User: The target is the phosphate ABC transporter substrate-binding protein from an uncultured Pseudoteredinibacter species.

Target sequence: MFKKLSLIAATIAAFSSSACFADLAVITHPSASINASKAEVSALFLGKSKSLGGQKLTPIDQEEGSPSRDQFYQLLSNKNPSQLNAYWARIVFTGKGQPPKALMDDSEVKEFVASNTDSIAYIDSGEVDDSVKVIMTVK

Starting nanobody, numbered sequentially: QVQLQESGGGLVQAGGSLRLSCAASGSISDNYLMGWYRQAPGKQRELVAVIYGTLTRYADSVKGRFTISRDNAKNTVYLQMDSLRPEDTAVYYCNARHVFNRDANYWGQGTQVTVSS

The two are predicted to dock like this:
């Protein structure tokens, strides 16, 4: 009886520890061959660089309110939605650049990236399929 | 979708004043950078003034003479142009650009300002 209680408690703890936070996948077209750090990906999406791993890549963002967008910028750039908005407002107001093109959600950016060889985006890792290539996973 | 309609252009003597208006149809949120640009014959379009919230920025050539303002209740942006000079002669364009969505970038059709000496 007591060994079964210990096994049940361990089983509950194992199931609790398997609760995962949504990982993000940084994705490209399947034909791409890119090796980059988190800092380099962040710089590309913040408009601080125009290339990644020596290749020009077009970052594809998600619209304001997307959970993947909020998570991406928090994890890679340490920016919440207000901080990201202030960053881009300053850049656009001073004429120093423009934010990336934004699509509605994970599904739209995945479809775009699958069809555009020079694009890069981010999606929930659970949305990954064979139509795209994952170049990194961000926790 | 935002549509922009400029008005208030015309012929004016040097040293005179004009007030341009840009009425927006459609929703313009606080996330829009509003601006005036101008294009003289044979020249590239250039920034005149931009407004974002309470922040304003001007081209050096118009500082102290032009004032951009915004009336949110009327969904309208103004350009007060004082001490006009012949070199201010151009087509003036209103622009509305969403700060976070680069595809939301709208232009008016322009209004002619002609400053005679």
């Amino acid at each position: 009886m007591f060994k079964k209680l210990s096994l049940i408690a361990a089983t509950i703890a194992a199931f609790s520890s398997s609760a995962c936070f949504a990982d993000l996948a940084v994705i490209t077209h399947p034909s791409a061959s890119i090796n980059a750090s988190k800092a380099e990906v962040s710089a590309l999406f913040l408009g601080k660089s125009k290339s990644l791993g020596g290749q020009k890549l077009t970052p594809i963002d998600q619209e304001e309110g997307s959970p993947s967008r909020d998570q991406f910028y928090q994890l890679l750039s340490n920016k919440n939605p207000s901080q990201l908005n202030a960053y881009w407002a300053r850049i656009v107001f001073t004429g120093k650049g423009q934010p990336p093109k934004a699509l509605m959600d994970d599904s739209e950016v995945k479809e775009f990236v699958a069809s555009n060889t020079d694009s890069i985006a981010y999606i929930d890792s659970g949305e990954v399929d064979d139509s795209v290539k994952v170049i990194m996973t961000v926790k | 979708q935002v549509q922009l309609q400029e008005s208030g252009g015309g012929l004016v003597q040097a040293g005179g004043s004009l007030r341009l208006s840009c009425a927006a149809s459609g929703s313009i949120s606080d996330n829009y950078l509003m601006g005036w640009y101008r294009q003289a014959p044979g020249k590239q379009r250039e920034l005149v003034a931009v407004i974002y919230g309470t922040l304003t920025r001007y081209a050096d050539s118009v500082k102290g003479r032009f004032t951009i303002s915004r009336d949110n209740a009327k969904n309208t942006v103004y350009l007060q142009m004082d001490s006009l000079r012949p070199e201010d002669t151009a087509v003036y364009y209103c622009n509305a650009r969403h700060v976070f969505n680069r595809d939301a970038n709208y232009w008016g059709q322009g209004t002619q300002v002609t400053v005679s000496s």

Advisor: All structures and binding effects here are predictions from modelled interfaces, not measurements.

User: Round 1 swaps the binder's L to S at position 33 and R to L at position 102. L33 packs against target V92 and F93, and R102 against target K101. How does this compare with the start?

Advisor: It probably underperforms, and no reliable binding pose emerges. Serine may be too small and polar for that hydrophobic patch, though either swap could be responsible. The start remains the baseline.

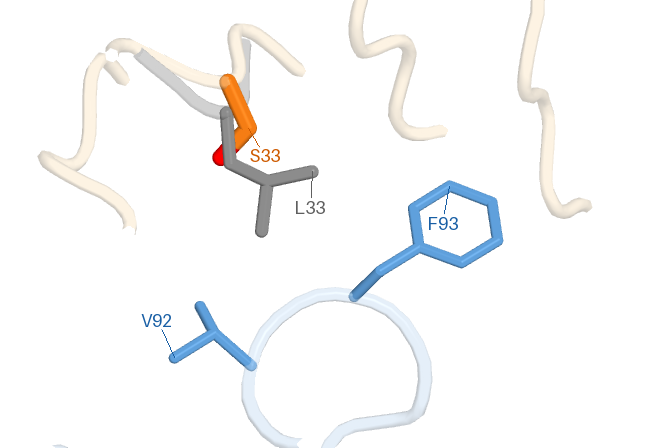
L to S at position 33, overlaid near target V92 and F93, with old side chains gray, new ones orange and target residues blue. Throughout, dashed lines are the polar contacts of just the one model drawn; some don't hold up in repeat predictions, and the text doesn't count them.

User: Round 2 swaps Y to P at position 52 and D to S at position 103. Y52 contacts target A89 and F93, while D103 forms a salt bridge with target K101. Is that tolerated?

Advisor: No, predicted affinity drops and the pose is uncertain. Proline may distort CDR2, and serine lacks the charge for a salt bridge. Neither is kept.

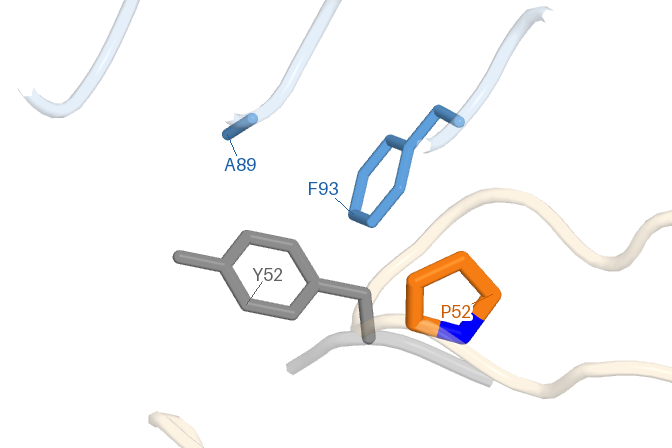
Y to P at position 52, near target A89 and F93.

User: Round 3 swaps Y to I at position 52 and L to I at position 55. Both old residues touch target F93, and Y52 also touches A89. Is binding tighter?

Advisor: No, it is predicted to be weaker, without a dependable pose. Isoleucine branches close to the backbone, so it may fit this loop poorly despite being hydrophobic. The baseline stays.

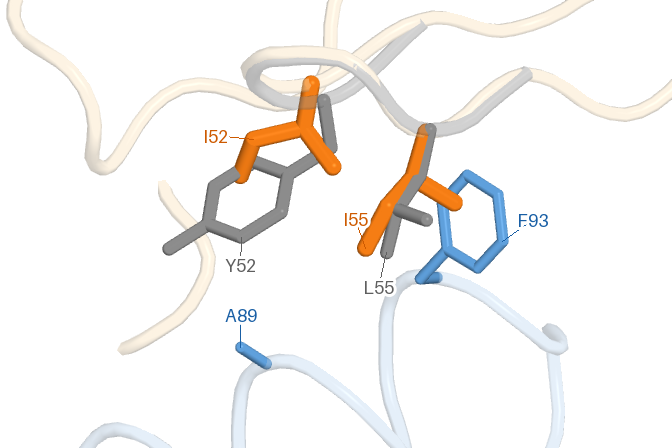
Y to I at position 52 and L to I at position 55, overlaid near target A89 and F93.

User: Round 4 swaps T to L at position 56, which grazes target F93, and R to H at position 102, which lies against target K101. Is this a better binder?

Advisor: No, it is computed to be poorer, with no convincing placement. Histidine lacks arginine's reach, which might matter, but the swaps cannot be separated. Both are dropped.

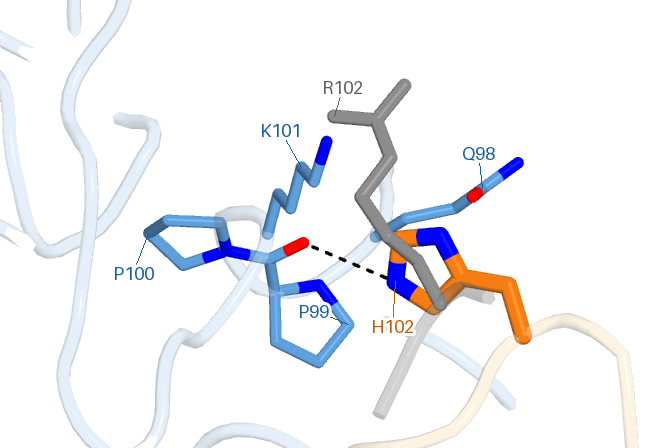
R to H at position 102, near target Q98, P99, P100 and K101.

User: Round 5 swaps R to L at position 97 in CDR3, where the arginine only brushes target V92. How does it fare?

Advisor: It probably outperforms the baseline. Binder L97 now packs against target V92, and a hydrophobic side chain plausibly suits that valine better than a charged one. This becomes the baseline.

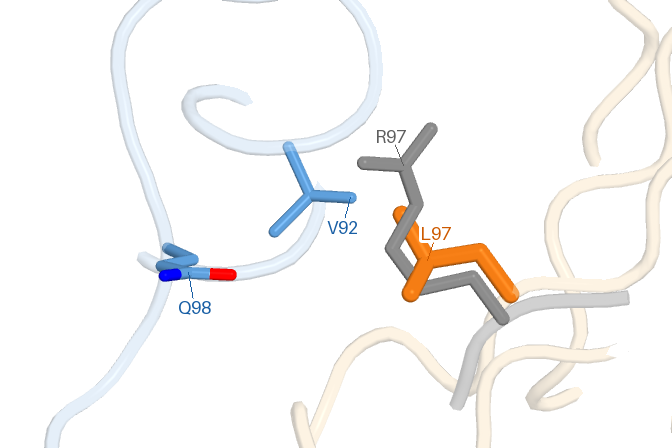
R to L at position 97, near target V92 and Q98.

User: Round 6 swaps F to Y at position 100. In the current baseline, F100 rests on target N85. Does affinity hold up?

Advisor: Yes, predicted affinity is about the same. Binder Y100 touches target E64 as well as N85, but its hydroxyl gains no hydrogen bond, which may explain the tie. The baseline keeps F100.

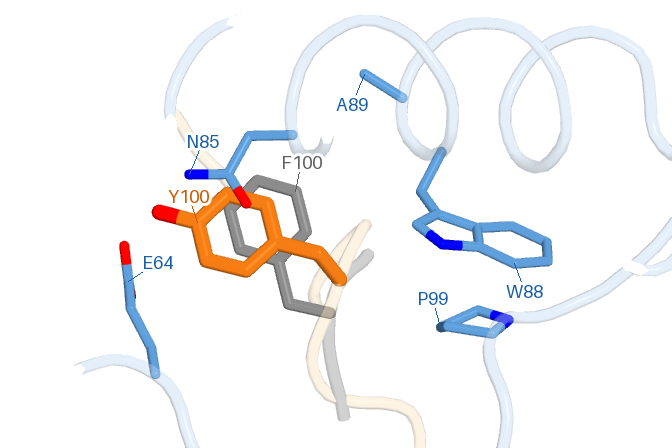
F to Y at position 100, near target E64, N85 and W88.

User: Round 7 combines R to K at position 57 with F to Y at position 100. R57 hydrogen-bonds to the backbone of target F93 and packs on F93 and T94, while F100 touches target N85. Does it bind more tightly?

Advisor: No, modelled binding is far weaker and the pose is unreliable. The tyrosine was neutral alone, so lysine is the likely cause. It keeps the charge but lacks arginine's flat, hydrogen-bonding guanidinium group. R57 and F100 stay.

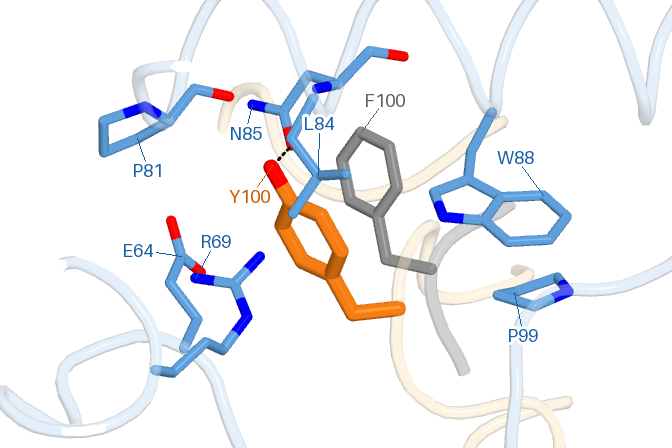
F to Y at position 100, near target E64, R69, N85 and W88.

User: Round 8 swaps L to F at position 55, against target F93, and V to I at position 99, against target V92. Is this the better binder?

Advisor: No, it is predicted to be much poorer, with no trustworthy pose. Both swaps add hydrophobic bulk, but the contacts don't explain why the pair fails in this setting. The baseline stands.

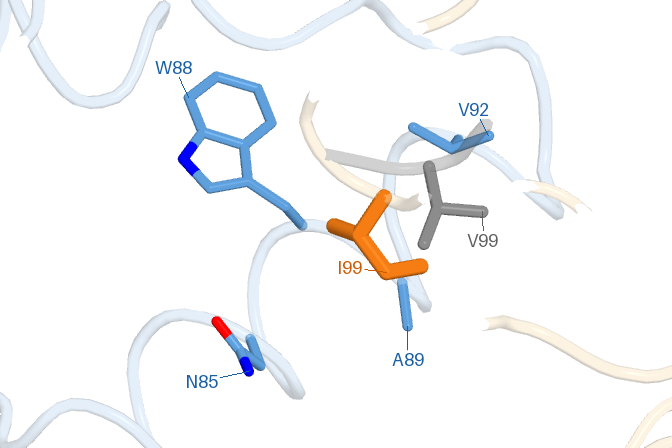
V to I at position 99, near target N85, W88, A89 and V92.

User: Round 9 swaps Y to W at position 52 and R to H at position 57. Y52 packs on target A89 and F93, and R57 contacts target F93 and T94, bonding to the F93 backbone. What is the effect?

Advisor: It probably falls far below the baseline, and its placement is uncertain. Tryptophan may crowd the target helix, and histidine may be too short for the backbone bond. Neither carries forward.

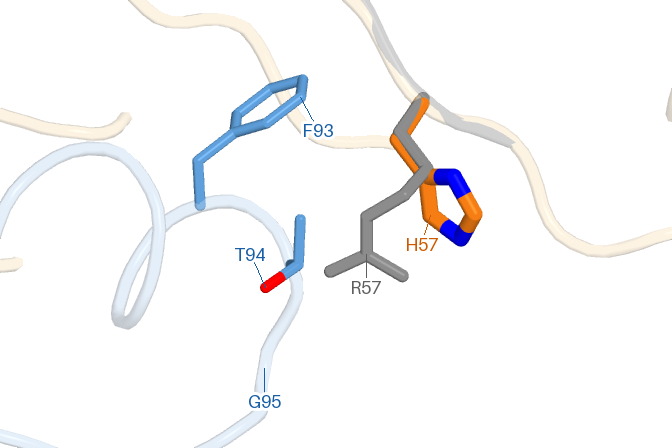
R to H at position 57, overlaid near target F93, T94 and G95.

User: Round 10 swaps Y to N at position 52 and L to F at position 55. Both old residues lie on target F93, with Y52 also on A89. Is the pair tolerated?

Advisor: Yes, and predicted affinity even improves. Binder N52 and the backbone of binder D30 now hydrogen-bond to target N85, and binder F100 reaches target L84. Binder F55 has no stable contact in this model, and R57 leaves target T94. A small polar residue at 52 may let the loops settle around N85, though neither swap is isolated. Both join the baseline.

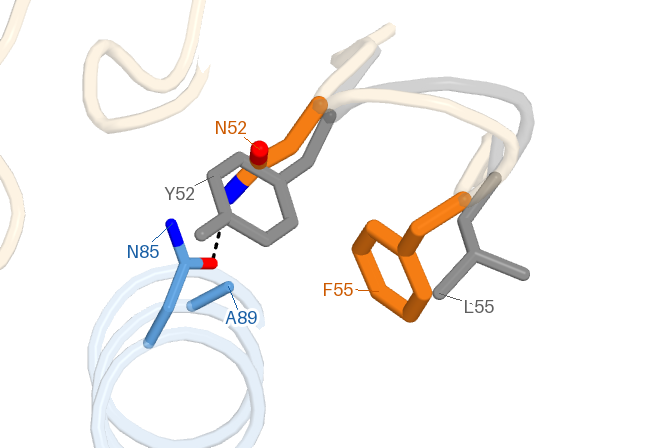
Y to N at position 52 and L to F at position 55, overlaid near target N85 and A89.

User: Round 11 swaps V to I at position 99 and F to Y at position 100. V99 now touches target N85 and A89, and F100 touches target R69, L84, N85 and W88. Is binding tighter?

Advisor: Yes, it is predicted to be tighter, and both swaps are kept. Binder I99 adds target W88 to its contacts, while Y100 hydrogen-bonds to target R69 and N85 and packs on W88 and P99. Binder D30 bonds to target S82, and N52 packs on N85 and bonds to the A86 backbone. Binder N31 loses its bond to target N85, and L33 and L97 leave target V92.

Neither swap helped in earlier rounds, so the altered CDR2 may have positioned the hydroxyl and the extra methyl group to find partners.

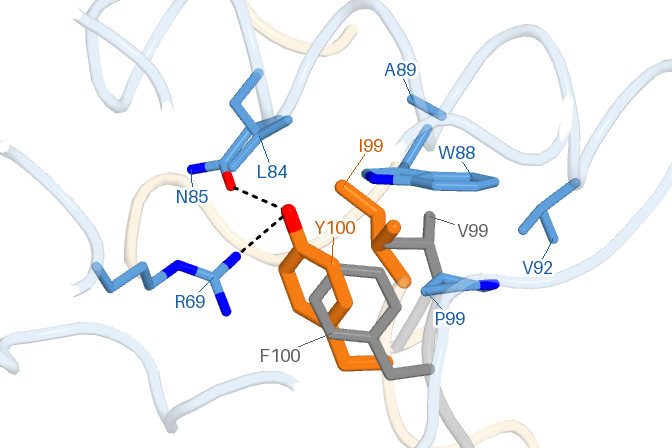
V to I at position 99 and F to Y at position 100, overlaid near target R69, N85, W88 and A89.

User: Round 12 swaps F to R at position 55 and R to Y at position 102. In this baseline, F55 packs against target A86, A89, R90 and F93, while R102 skims target Q98. Is it a better binder?

Advisor: No, it is computed to be far poorer, with no credible pose. Arginine at 55 would put a positive charge near target R90 and give up aromatic packing, though the tyrosine may also contribute. Both are discarded.

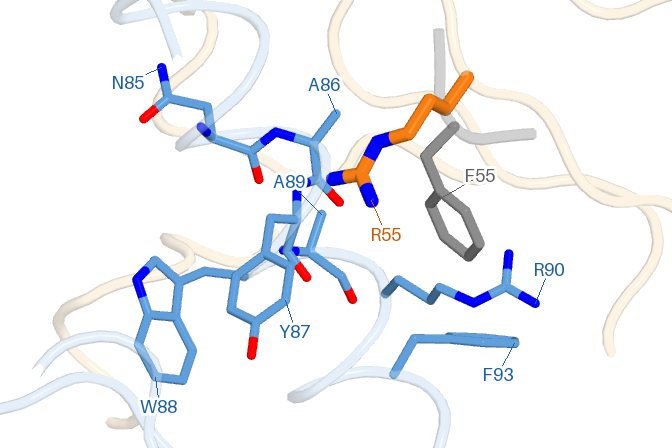
F to R at position 55, overlaid near target A86, A89, R90 and F93.

User: Round 13 swaps D to I at position 30 and F to E at position 55. D30 bonds to target S82 and, through its backbone, to N85, while F55 covers target A86, A89, R90 and F93. How does this compare?

Advisor: It probably does far worse, and the pose is unresolved. Isoleucine's side chain cannot hydrogen-bond. With both charges faring badly at 55, that patch may want a hydrophobic ring, although each came with another swap. The baseline holds.

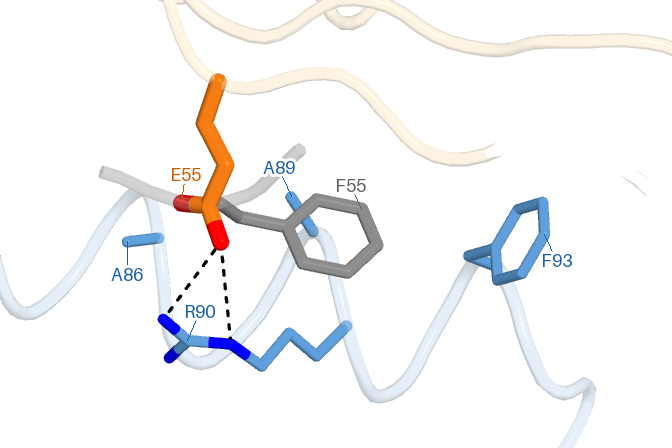
F to E at position 55, near target A86, A89, R90 and F93.

User: Round 14 swaps N to E at position 52. N52 packs on target N85 and A89 and bonds to the A86 backbone. Is that tolerated?

Advisor: No, predicted affinity falls sharply and no firm pose remains. Glutamate is longer, charged and unable to donate a hydrogen bond as the amide can, so it likely fits poorly against the helix. N52 stays.

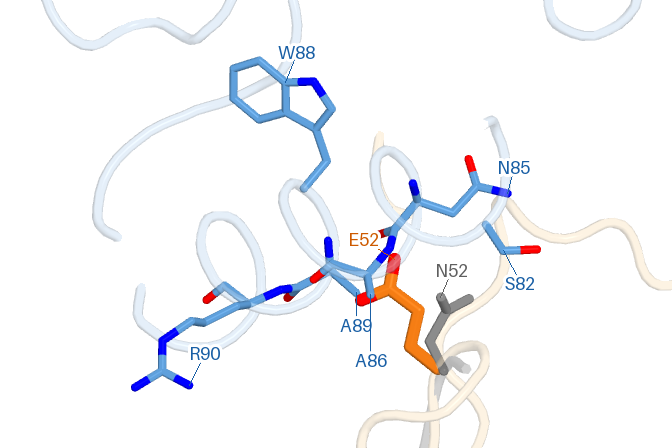
N to E at position 52, overlaid near target N85, A86 and A89.

User: Round 15 swaps T to D at position 54, which just grazes target A86, and T to I at position 56, which has no lasting target contact. Does it bind more tightly?

Advisor: Yes, modelled binding is tighter. Binder D54 still only grazes target A86 and I56 makes no steady contact, so the contacts don't explain the gain. Both enter the baseline.

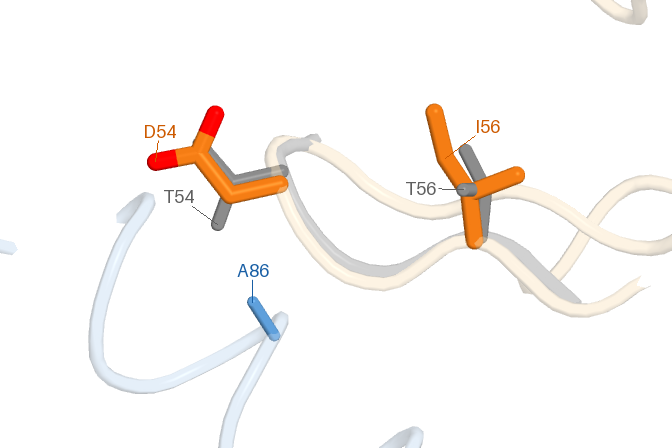
T to D at position 54 and T to I at position 56, near target A86.

User: Round 16 swaps N to L at position 31 and V to L at position 50. N31 touches and hydrogen-bonds to target E64, and V50 packs on target F93. Is this the better binder?

Advisor: No, it is predicted to be poorer. Both leucines keep the packing, but the bond to target E64 disappears. Binder D30 also loses its bond to target S82, L33 its packing on F93, and N52 its packing on N85. The missing amide or extra bulk may unsettle these neighbors. Neither is kept.

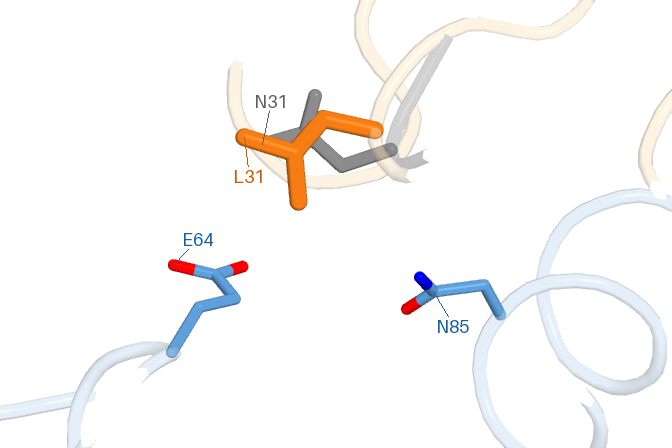
N to L at position 31, near target E64 and N85.

User: Round 17 swaps D to R at position 54, which brushes target A86, and R to P at position 102, which now hydrogen-bonds to target Q98. How does it fare?

Advisor: It probably underperforms by a wide margin. Binder R54 still barely reaches target A86, and P102 has no stable contact. Binder D30 loses its bond to target S82, and Y100 its packing on E64. Proline may reshape CDR3, but the charge reversal could also matter. The baseline is unchanged.

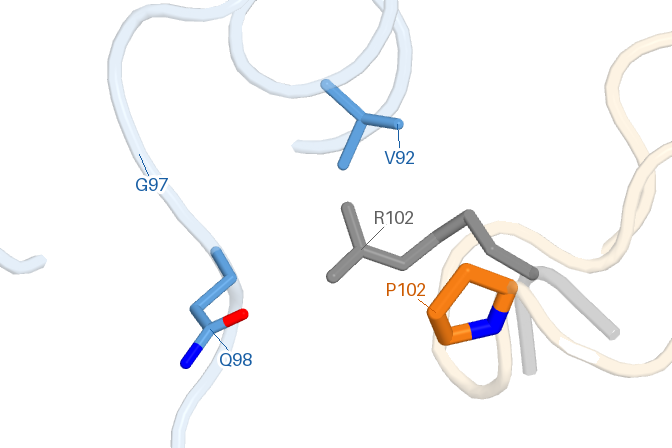
R to P at position 102, near target V92, G97 and Q98.

User: Which design is best overall?

Advisor: The round 15 design, carrying N52, D54, F55, I56, L97, I99 and Y100. It is predicted to bind far better than the start, with a confidently modelled interface.

Its sequence: QVQLQESGGGLVQAGGSLRLSCAASGSISDNYLMGWYRQAPGKQRELVAVINGDFIRYADSVKGRFTISRDNAKNTVYLQMDSLRPEDTAVYYCNALHIYNRDANYWGQGTQVTVSS

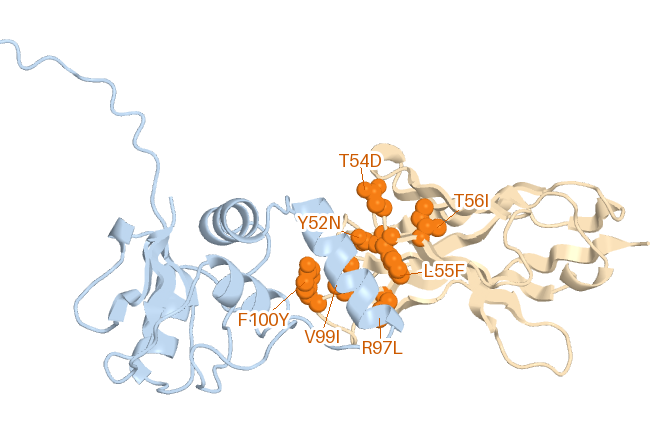
The final complex, with the target pale blue, the binder pale orange and side chains that differ from the start as orange spheres.

User: What does this target want from a binder?

Advisor: The predictions favor hydrophobic cover along the helical face around target W88, A89 and F93. Binder L33, L47, V50, F55 and the long side chain of R57 gather around F93, while I99 packs on N85, W88 and A89.

They also favor well-placed hydrogen-bonding groups. Binder N52 offers a compact amide to the target's A86 backbone, and Y100 a ring for W88 and a hydroxyl near R69 and N85. Binder D30 bonds to target S82 and N85, N31 to E64, and R102 to Q98.

They disfavor glutamate at binder position 52. On the weaker evidence of paired swaps, they also argue against proline or large hydrophobic residues there, charge at 55, hydrophobic residues at 30 and 31, serine at 33, and replacing the arginines at 57 and 102.